How can one binding surface satisfy acids, bases and exposed backbone groups that lie side by side? That was the problem at this site on a rhodanese domain-containing protein from Microbotryomycetes, where polar loops met helices bearing lysine and arginine. The binder was a 124-residue nanobody. All structures here were modelled, so every effect on binding is a prediction rather than a measurement.

Target sequence: MAQQPEETPWHAAFPTPSRSLADSSLATISAEELRKKVEEQSDMFKRDFLVVDVRRTDFEDAFIKGAVNLPAHSFYPTLPSLLPILSRYRAVIFHCQSSSGRGPRCAGWYQDALDEANISKEQSQAVVLTGGIKAWVKAYGDDENVTVKLGDNGRKM

Starting nanobody: EVQLLESGGGEVQPGGSLRLSCAASGFTFSNADMSWYRQAPGKQREWVSIIFRGGNTFYAESVKGRFTISRDNAKNTLYLQMSSLRAEDTAVYYCAREKNYDDDYDWYYHYDYWGQGTLVTVKP

Computed backbone of the complex, before any changes:
């Protein structure tokens, strides 16, 4: 294994969310199911879901069309400001590279914030995209209707 | 040092089957996302299939329903079961370790690595 560049994980300064994939307390969506939602709700101004891509240094190659990039490293401290914005969506769908760490962590924080604010799951719910962007790109990376390719200047022409 | 050693290639009649193997060493195989790629004469290398470290699998459209990717973490081995082979499947098949990211420490712990390949020839 390559040598670790840091002594502690980036999330060590933040609380552990109360929910995880390991105990099945977080909702999930597959890439195929999300593709169907994108097709069914093609008008981004009327969508009742939002994809939140939490990558930072590995935000490269492509992203899901309509996603916002909110890096995991700043998500927890900015969540109080994000909550009124994100809670307008019935499903807020988190992912990272593979959705095994950063994505589920941010989803857990979001769901905890909703619970603390007494916002019901009917109004807004945290969801994790299974397989992250890696699985998405393998399946749909060449479909310009659902995927935006990144280039050297941050947007593929 | 990382090694990926493909085997199981050979000549086969159309409609036949082959099983490719890839023996891996020099890294923690169970933490790797693994792929098969292929390159036909005069063409660019193309992705065939991936299996994630968690077991989820995905396939290129041209091979769906005919090829099955699998892994044995105890043996550090990646497999590709090929069936219903066609002339257009003739290629050198490469085992690959995919680039992987550590969510806790925010860095890549694996970079892409390709083996030397094994030739599959489907007779006309």
């Amino acid at each position: 294994m390559a040598q670790q560049p840091e002594e502690t994980p980036w999330h060590a300064a933040f609380p552990t969310p109360s929910r995880s994939l390991a105990d099945s307390s977080l909702a999930t969506i597959s890439a195929e199911e999300l593709r169907k939602k994108v097709e069914e709700q093609s008008d981004m101004f009327k969508r009742d879901f939002l994809v939140v891509d939490v990558r930072r240094t590995d935000f490269e190659d492509a992203f899901i069309k309509g996603a916002v990039n909110l890096p995991a490293h700043s998500f927890y401290p900015t969540l109080p400001s994000l909550l009124p914005i994100l809670s307008r969506y019935r499903a807020v769908i988190f992912h990272c590279q593979s959705s095994s760490g950063r994505g589920p962590r941010c989803a857990g924080w979001y769901q905890d914030a909703l619970d603390e604010a007494n916002i019901s799951k009917e109004q807004s719910q945290a969801v994790v995209l299974t397989g992250g962007i890696k699985a998405w790109v393998k399946a749909y990376g060449d479909d310009e209707n659902v995927t935006v390719k990144l280039g050297d200047n941050g947007r593929k022409m | 040092e990382v090694q990926l050693l493909e085997s199981g290639g050979g000549e086969v009649q159309p409609g036949g089957s082959l099983r490719l193997s890839c023996a891996a060493s020099g890294f923690t195989f169970s933490n790797a996302d693994m792929s098969w790629y292929r390159q036909a004469p005069g063409k660019q290398r193309e992705w065939v299939s991936i299996i994630f470290r968690g077991g989820n699998t995905f396939y290129a459209e041209s091979v769906k329903g005919r090829f099955t990717i699998s892994r044995d973490n105890a043996k550090n081995t990646l497999y590709l079961q090929m069936s219903s082979l066609r002339a257009e499947d003739t290629a050198v098949y490469y085992c690959a370790r995919e680039k992987n990211y550590d969510d806790d420490y925010d860095w890549y712990y694996h970079y892409d690595y390709w083996g030397q390949g094994t030739l599959v020839t489907v007779k006309p």

Numbering is sequential along each chain, with no antibody scheme applied. Each mutant was made from, and compared with, the reference: the best design so far, initially the starting nanobody.

## Mutant 1

F58W+Y101L+D104E+Y109I altered two binding loops. In CDR2, F58 had rested on target A135. In CDR3, Y101 had contacted target T57, D58 and R102, D104 had hydrogen-bonded to target W10 and H11, and Y109 had touched target M1.

The prediction was sharply reduced binding. No reliable pose emerged, so no single mutation could be blamed.

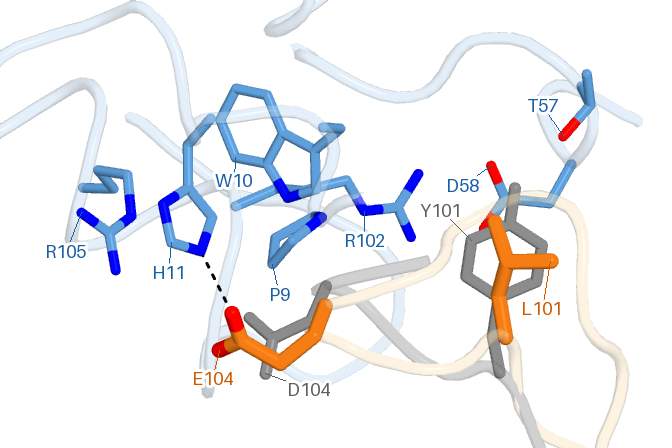
D104E and Y101L near target W10, H11, T57 and R102, with old side chains gray, new ones orange and target residues blue. Only one of the repeated predictions is pictured each time, with dashes for its possible hydrogen bonds; only those that persist from model to model count as bonds in the text.

## Mutant 2

W107S+Y109E replaced two CDR3 aromatics that had lain against target P5 and M1, respectively.

This mutant was a worse predicted binder than the reference. Its placement was uncertain, but smaller, polar side chains may have covered those nonpolar groups less well.

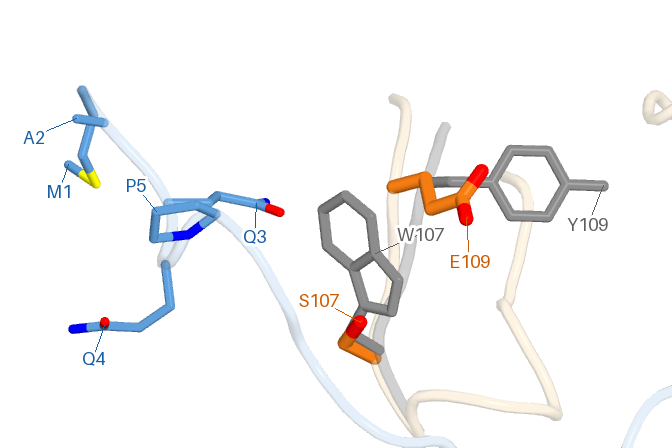
W107S and Y109E beside target M1 through P5.

## Mutant 3

N31F+Y101D+W107Y+Y111H changed Y101, which had hydrogen-bonded to target T57, and W107, the partner of target P5. Binder N31 (CDR1) and Y111 (CDR3) had made no steady contact.

Computed binding was greatly weakened relative to the reference. Without a dependable structure, the cause remained open.

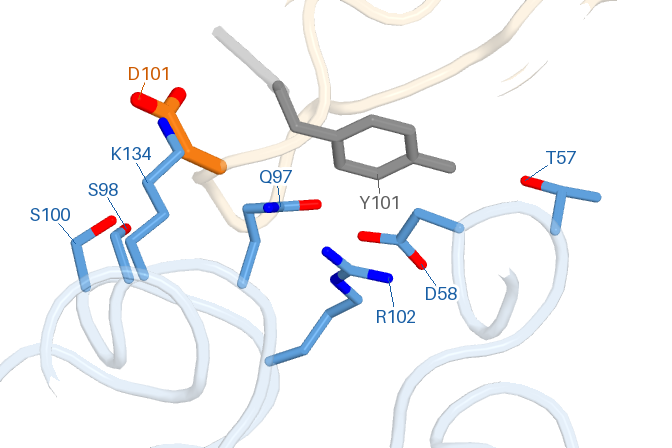
Y101D among target T57, D58, Q97 and R102.

## Mutant 4

D103W+Y105N changed the middle of CDR3. D103 had hydrogen-bonded to target W10 and S100 and formed a salt bridge with target R102. Y105 had lain across target Q4, E6, T8 and P9.

Much predicted affinity was lost, and the pose was unresolved. A bulky indole plausibly fitted the aspartate's polar niche poorly, while asparagine offered less packing surface than tyrosine.

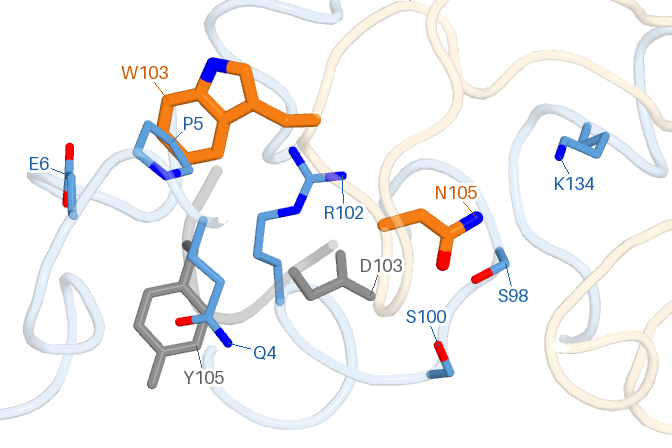
D103W and Y105N laid onto the reference pose, near target Q4, E6, S100 and R102.

## Mutant 5

D104T+D106L removed two CDR3 acids. D104 had bonded to target W10 and H11, while D106 had paired with target R56 and hydrogen-bonded to target H73.

Modelling called for a steep drop in binding and gave no trustworthy pose. Leucine's side chain can form neither a salt bridge nor a hydrogen bond, which likely contributed.

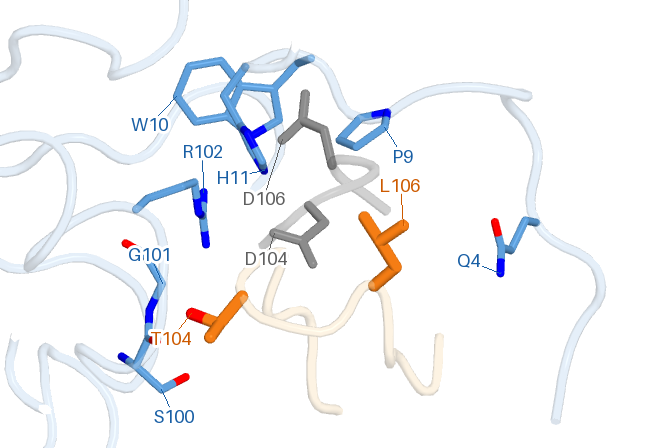
D106L and D104T overlaid on the reference pose, with target W10, H11 and R102.

## Mutant 6

I50E+N100T+Y101L+Y108R touched CDR2 and CDR3. I50 had leaned on target K138, N100 had grazed target K134, and both tyrosines had met target D58, with Y108 also hydrogen-bonding to target E60.

This was a far worse predicted binder than the reference, with no settled geometry. Both new charges looked complementary to their neighbours, suggesting that charge matching alone was a poor guide.

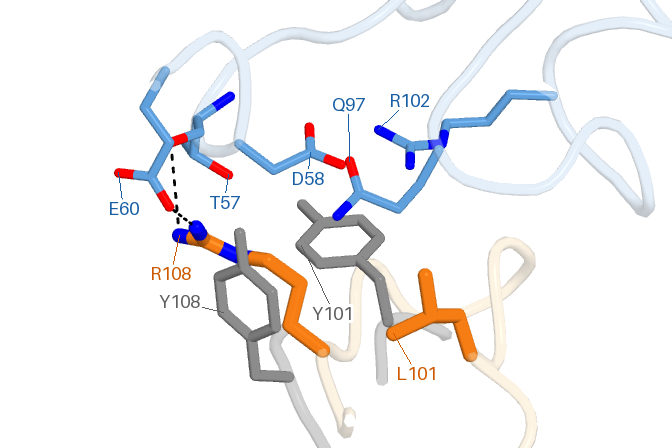
Y101L and Y108R near target T57, D58 and E60.

## Mutant 7

F52Q+D103N introduced two amides. In CDR2, F52 had pressed against target K134, and in CDR3, D103 had engaged target S100, G101 and R102.

Expected binding weakened greatly relative to the reference. No convincing complex formed, but losing the aromatic surface, the negative charge or both could have been responsible.

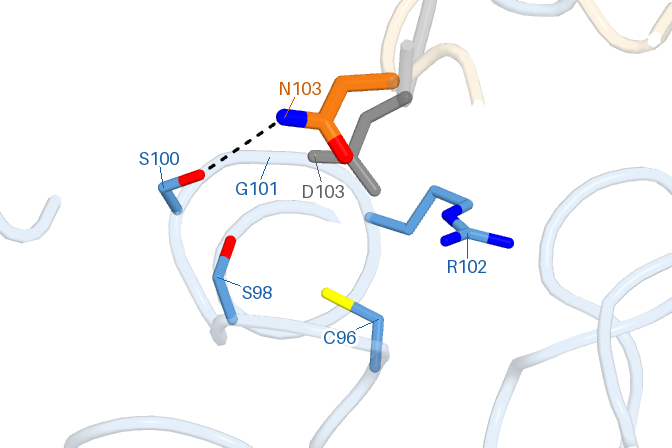
D103N beside target S100, G101 and R102.

## Mutant 8

F52H+Y101K+Y108K replaced three aromatics: F52 on target K134, Y101 by target D58 and R102, and Y108 by target D58 and E60.

A large loss of computed affinity followed. The pose was uncertain, though added positive charge may have been unwelcome near the target's basic residues.

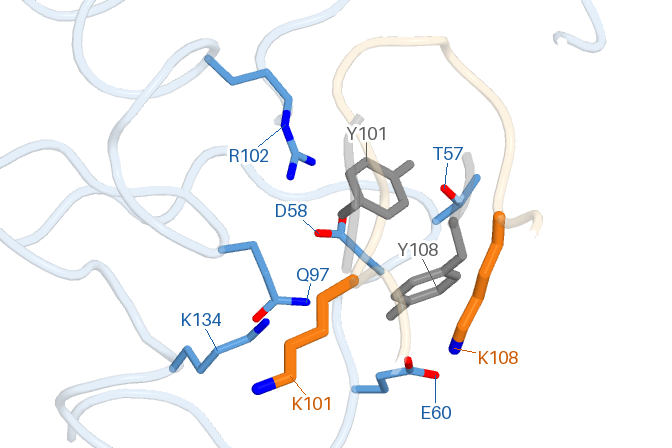
Y101K and Y108K placed on the reference pose, near target D58, E60 and R102.

## Mutant 9

D33S+R53K+Y108E changed all three CDRs. D33 had formed a salt bridge with target K134, R53 had brushed target S98 and S100, and Y108 had contacted target D58 and E60.

The prediction was much poorer binding, without a reliable pose. Removing a salt bridge and placing glutamate beside two acids were both plausible costs.

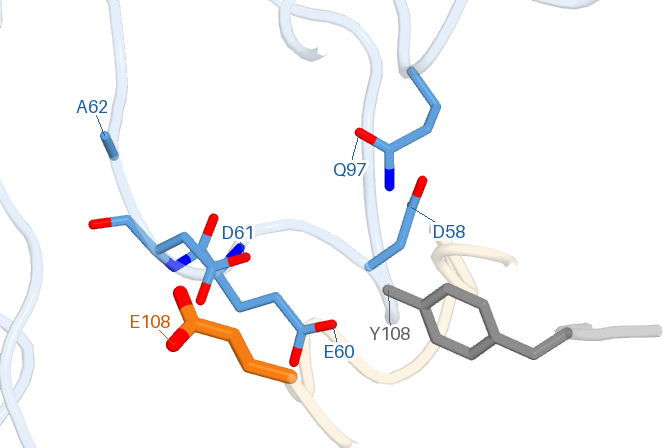
Y108E superimposed on the reference pose, near target D58, E60 and D61.

## Mutant 10

E98D+Y101D shortened the CDR3 acid that had paired with target K138 and replaced the tyrosine beside target T57, D58 and R102.

The mutant was modelled as a far worse binder than the reference. No pose was firm enough to explain why.

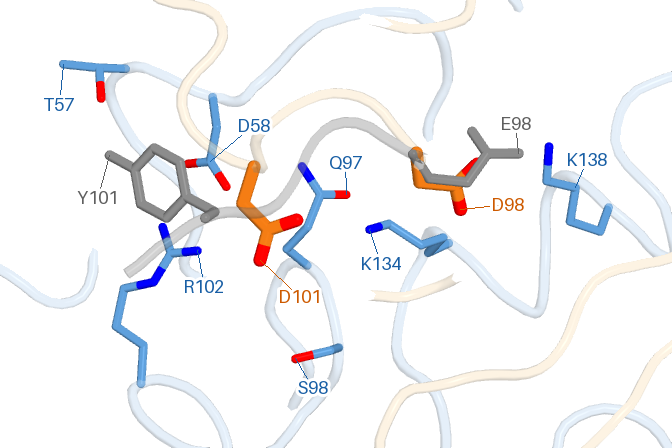
Y101D and E98D laid onto the reference pose, near target D58, R102 and K138.

## Mutant 11

F52W+G54D+F58L+Y101A fell mostly in CDR2. F52 had rested on target K134 and F58 on target A135, while G54 had no steady partner. Y101 had contacted target T57, D58 and R102.

Predicted binding improved, and this mutant became the reference, carrying all four mutations forward.

W52 spread across target S98, G131, K134 and A135 and hydrogen-bonded to the G131 backbone. Tryptophan offers a broader ring system than phenylalanine and an NH donor, a likely advantage, although it was not tested alone. L58 and A101 made only glancing contact, and D54 made no steady one. Elsewhere, binder D33 gained a hydrogen bond to target S98, while binder K99 and D103 lost their salt bridges to target E60 and R102.

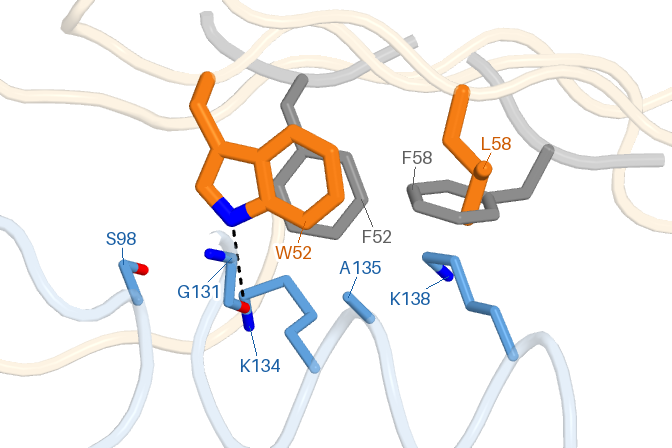
F52W and F58L near target G131, K134 and A135.

## Mutant 12

E98D+N100Y+A101D changed the start of CDR3. E98 had contacted target K134 and K138, N100 had engaged target Q97 and S98, and A101 had skimmed target D58 and R102.

Computed affinity was gained, and all three mutations passed into the new reference.

D98 kept the salt bridge to target K138, and Y100 only grazed target K134. D101 packed against target Q97, hydrogen-bonded to target S98 and paired with target R102, perhaps outweighing repulsion from target D58. The same two aspartates had fared badly in mutant 10, so their value apparently depended on the surrounding sequence.

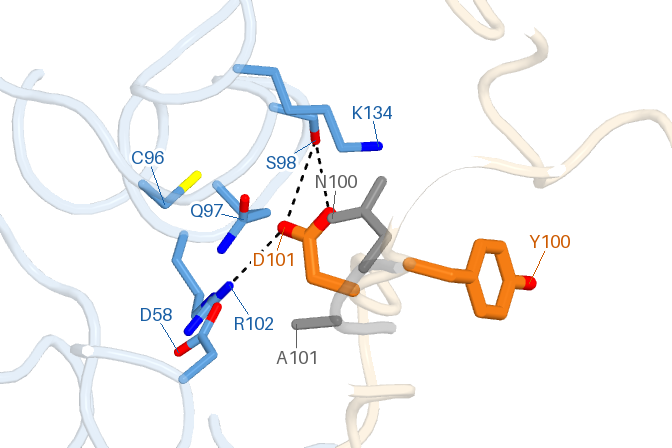
A101D and N100Y among target D58, Q97, S98 and R102.

## Mutant 13

D33P+D104N+D106G+Y108F removed three acids and a hydroxyl. D33 had paired with target K134, D104 had bonded to target W10 and H11, D106 had held target R56 and H73, and Y108 had covered target D58 and Q97.

The prediction was severely reduced binding, with no clear pose. Two forfeited salt bridges offered a likely reason, and proline and glycine may also have disturbed the loops.

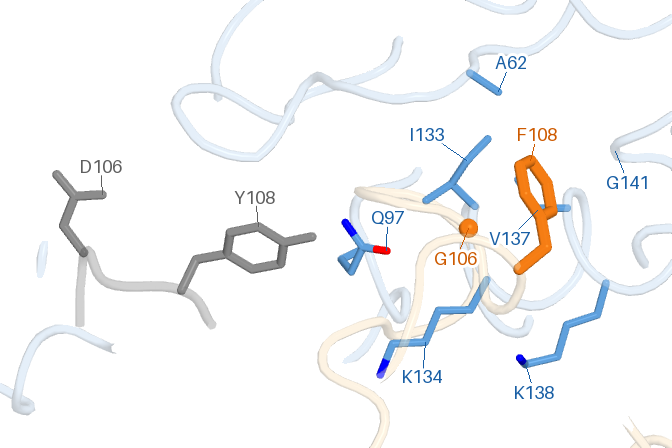
Y108F and D106G overlaid on the reference pose, with target Q97, K134 and K138.

## Mutant 14

W52M+L58F revisited CDR2. W52 had covered target S98, G131 and A135 and bonded to the G131 backbone, while L58 had touched target A135.

This mutant was a far worse predicted binder than the reference.

M52 still lay against target G131, K134 and A135, and F58 reached target T130, G131 and A135. However, the backbone hydrogen bond vanished, as did one from binder R53 to target S98. Nonpolar contact seemingly could not replace the indole's shape and donor, though the two mutations were not separated.

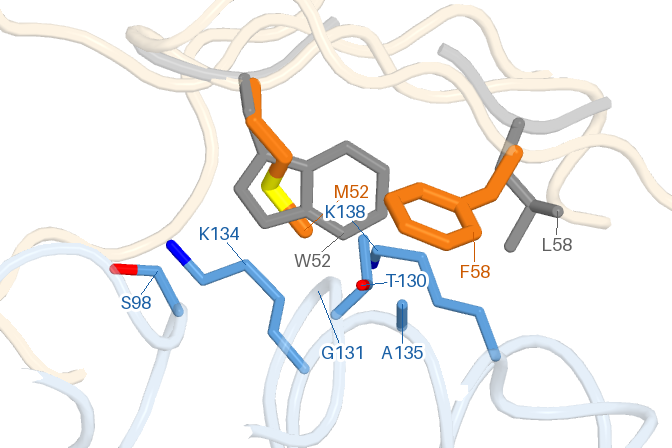
W52M and L58F near target T130, G131, K134 and A135.

## Mutant 15

D104E+H110N changed two CDR3 residues. D104 had bonded backbone to backbone with target W10 and also to target H11. H110 had packed against and hydrogen-bonded to target E60.

Modelled binding improved relative to the reference, and both mutations were kept. E104 and N110 preserved those hydrogen bonds, while the packing on target E60 disappeared, so the contacts did not explain the gain.

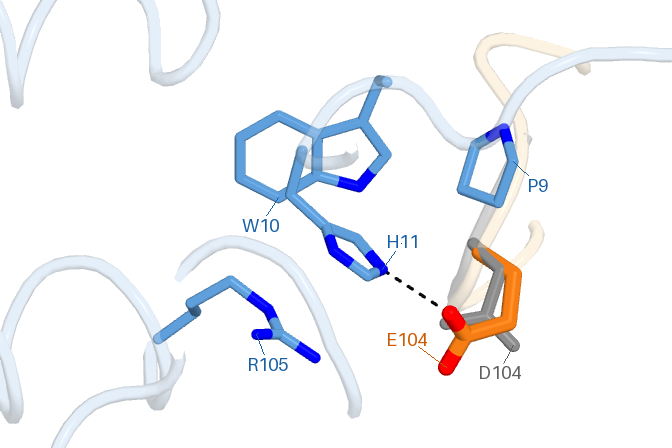
D104E beside target P9, W10, H11 and R105.

## The final design and what the target favored

Mutant 15 was the overall best, with a confidently modelled interface and far better predicted binding than the start. It carried F52W+G54D+F58L+E98D+N100Y+Y101D+D104E+H110N.

Final sequence: EVQLLESGGGEVQPGGSLRLSCAASGFTFSNADMSWYRQAPGKQREWVSIIWRDGNTLYAESVKGRFTISRDNAKNTLYLQMSSLRAEDTAVYYCARDKYDDDEYDWYYNYDYWGQGTLVTVKP

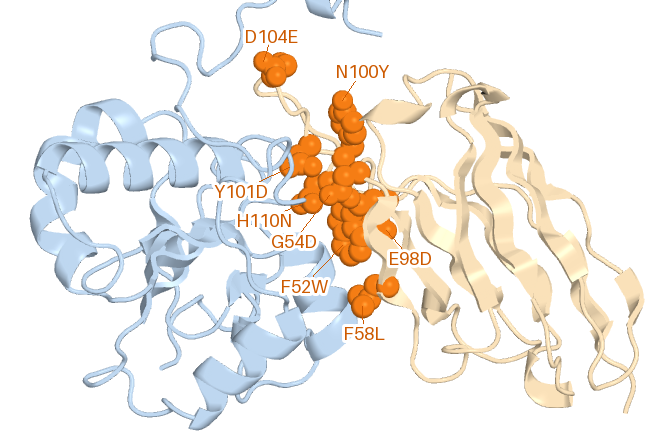
The final complex, with the target pale blue, the binder pale orange and side chains that differ from the start as orange spheres.

The predictions favored acids facing the target's bases: binder D33, D98, D101 and D106 paired with target K134, K138, R102 and R56, respectively. The D98 and D101 pair was favored only alongside other CDR2 and CDR3 changes. Binder D103 and E104 added hydrogen bonds to the target loops at W10, H11, S100 and G101.

For packing, they favored tryptophan at binder position 52, bonded to the target G131 backbone, with L58 nearby and W47 and I50 against target K138. Aromatics at binder positions 105, 107 and 108 covered the target's N-terminal segment and its loop around D58.

They disfavored combinations that stripped the acids from binder positions 33, 103 or 106, put either charge at 108, or placed glutamine, histidine or methionine at 52. Because every mutant combined several mutations, these single-position preferences remained inferences.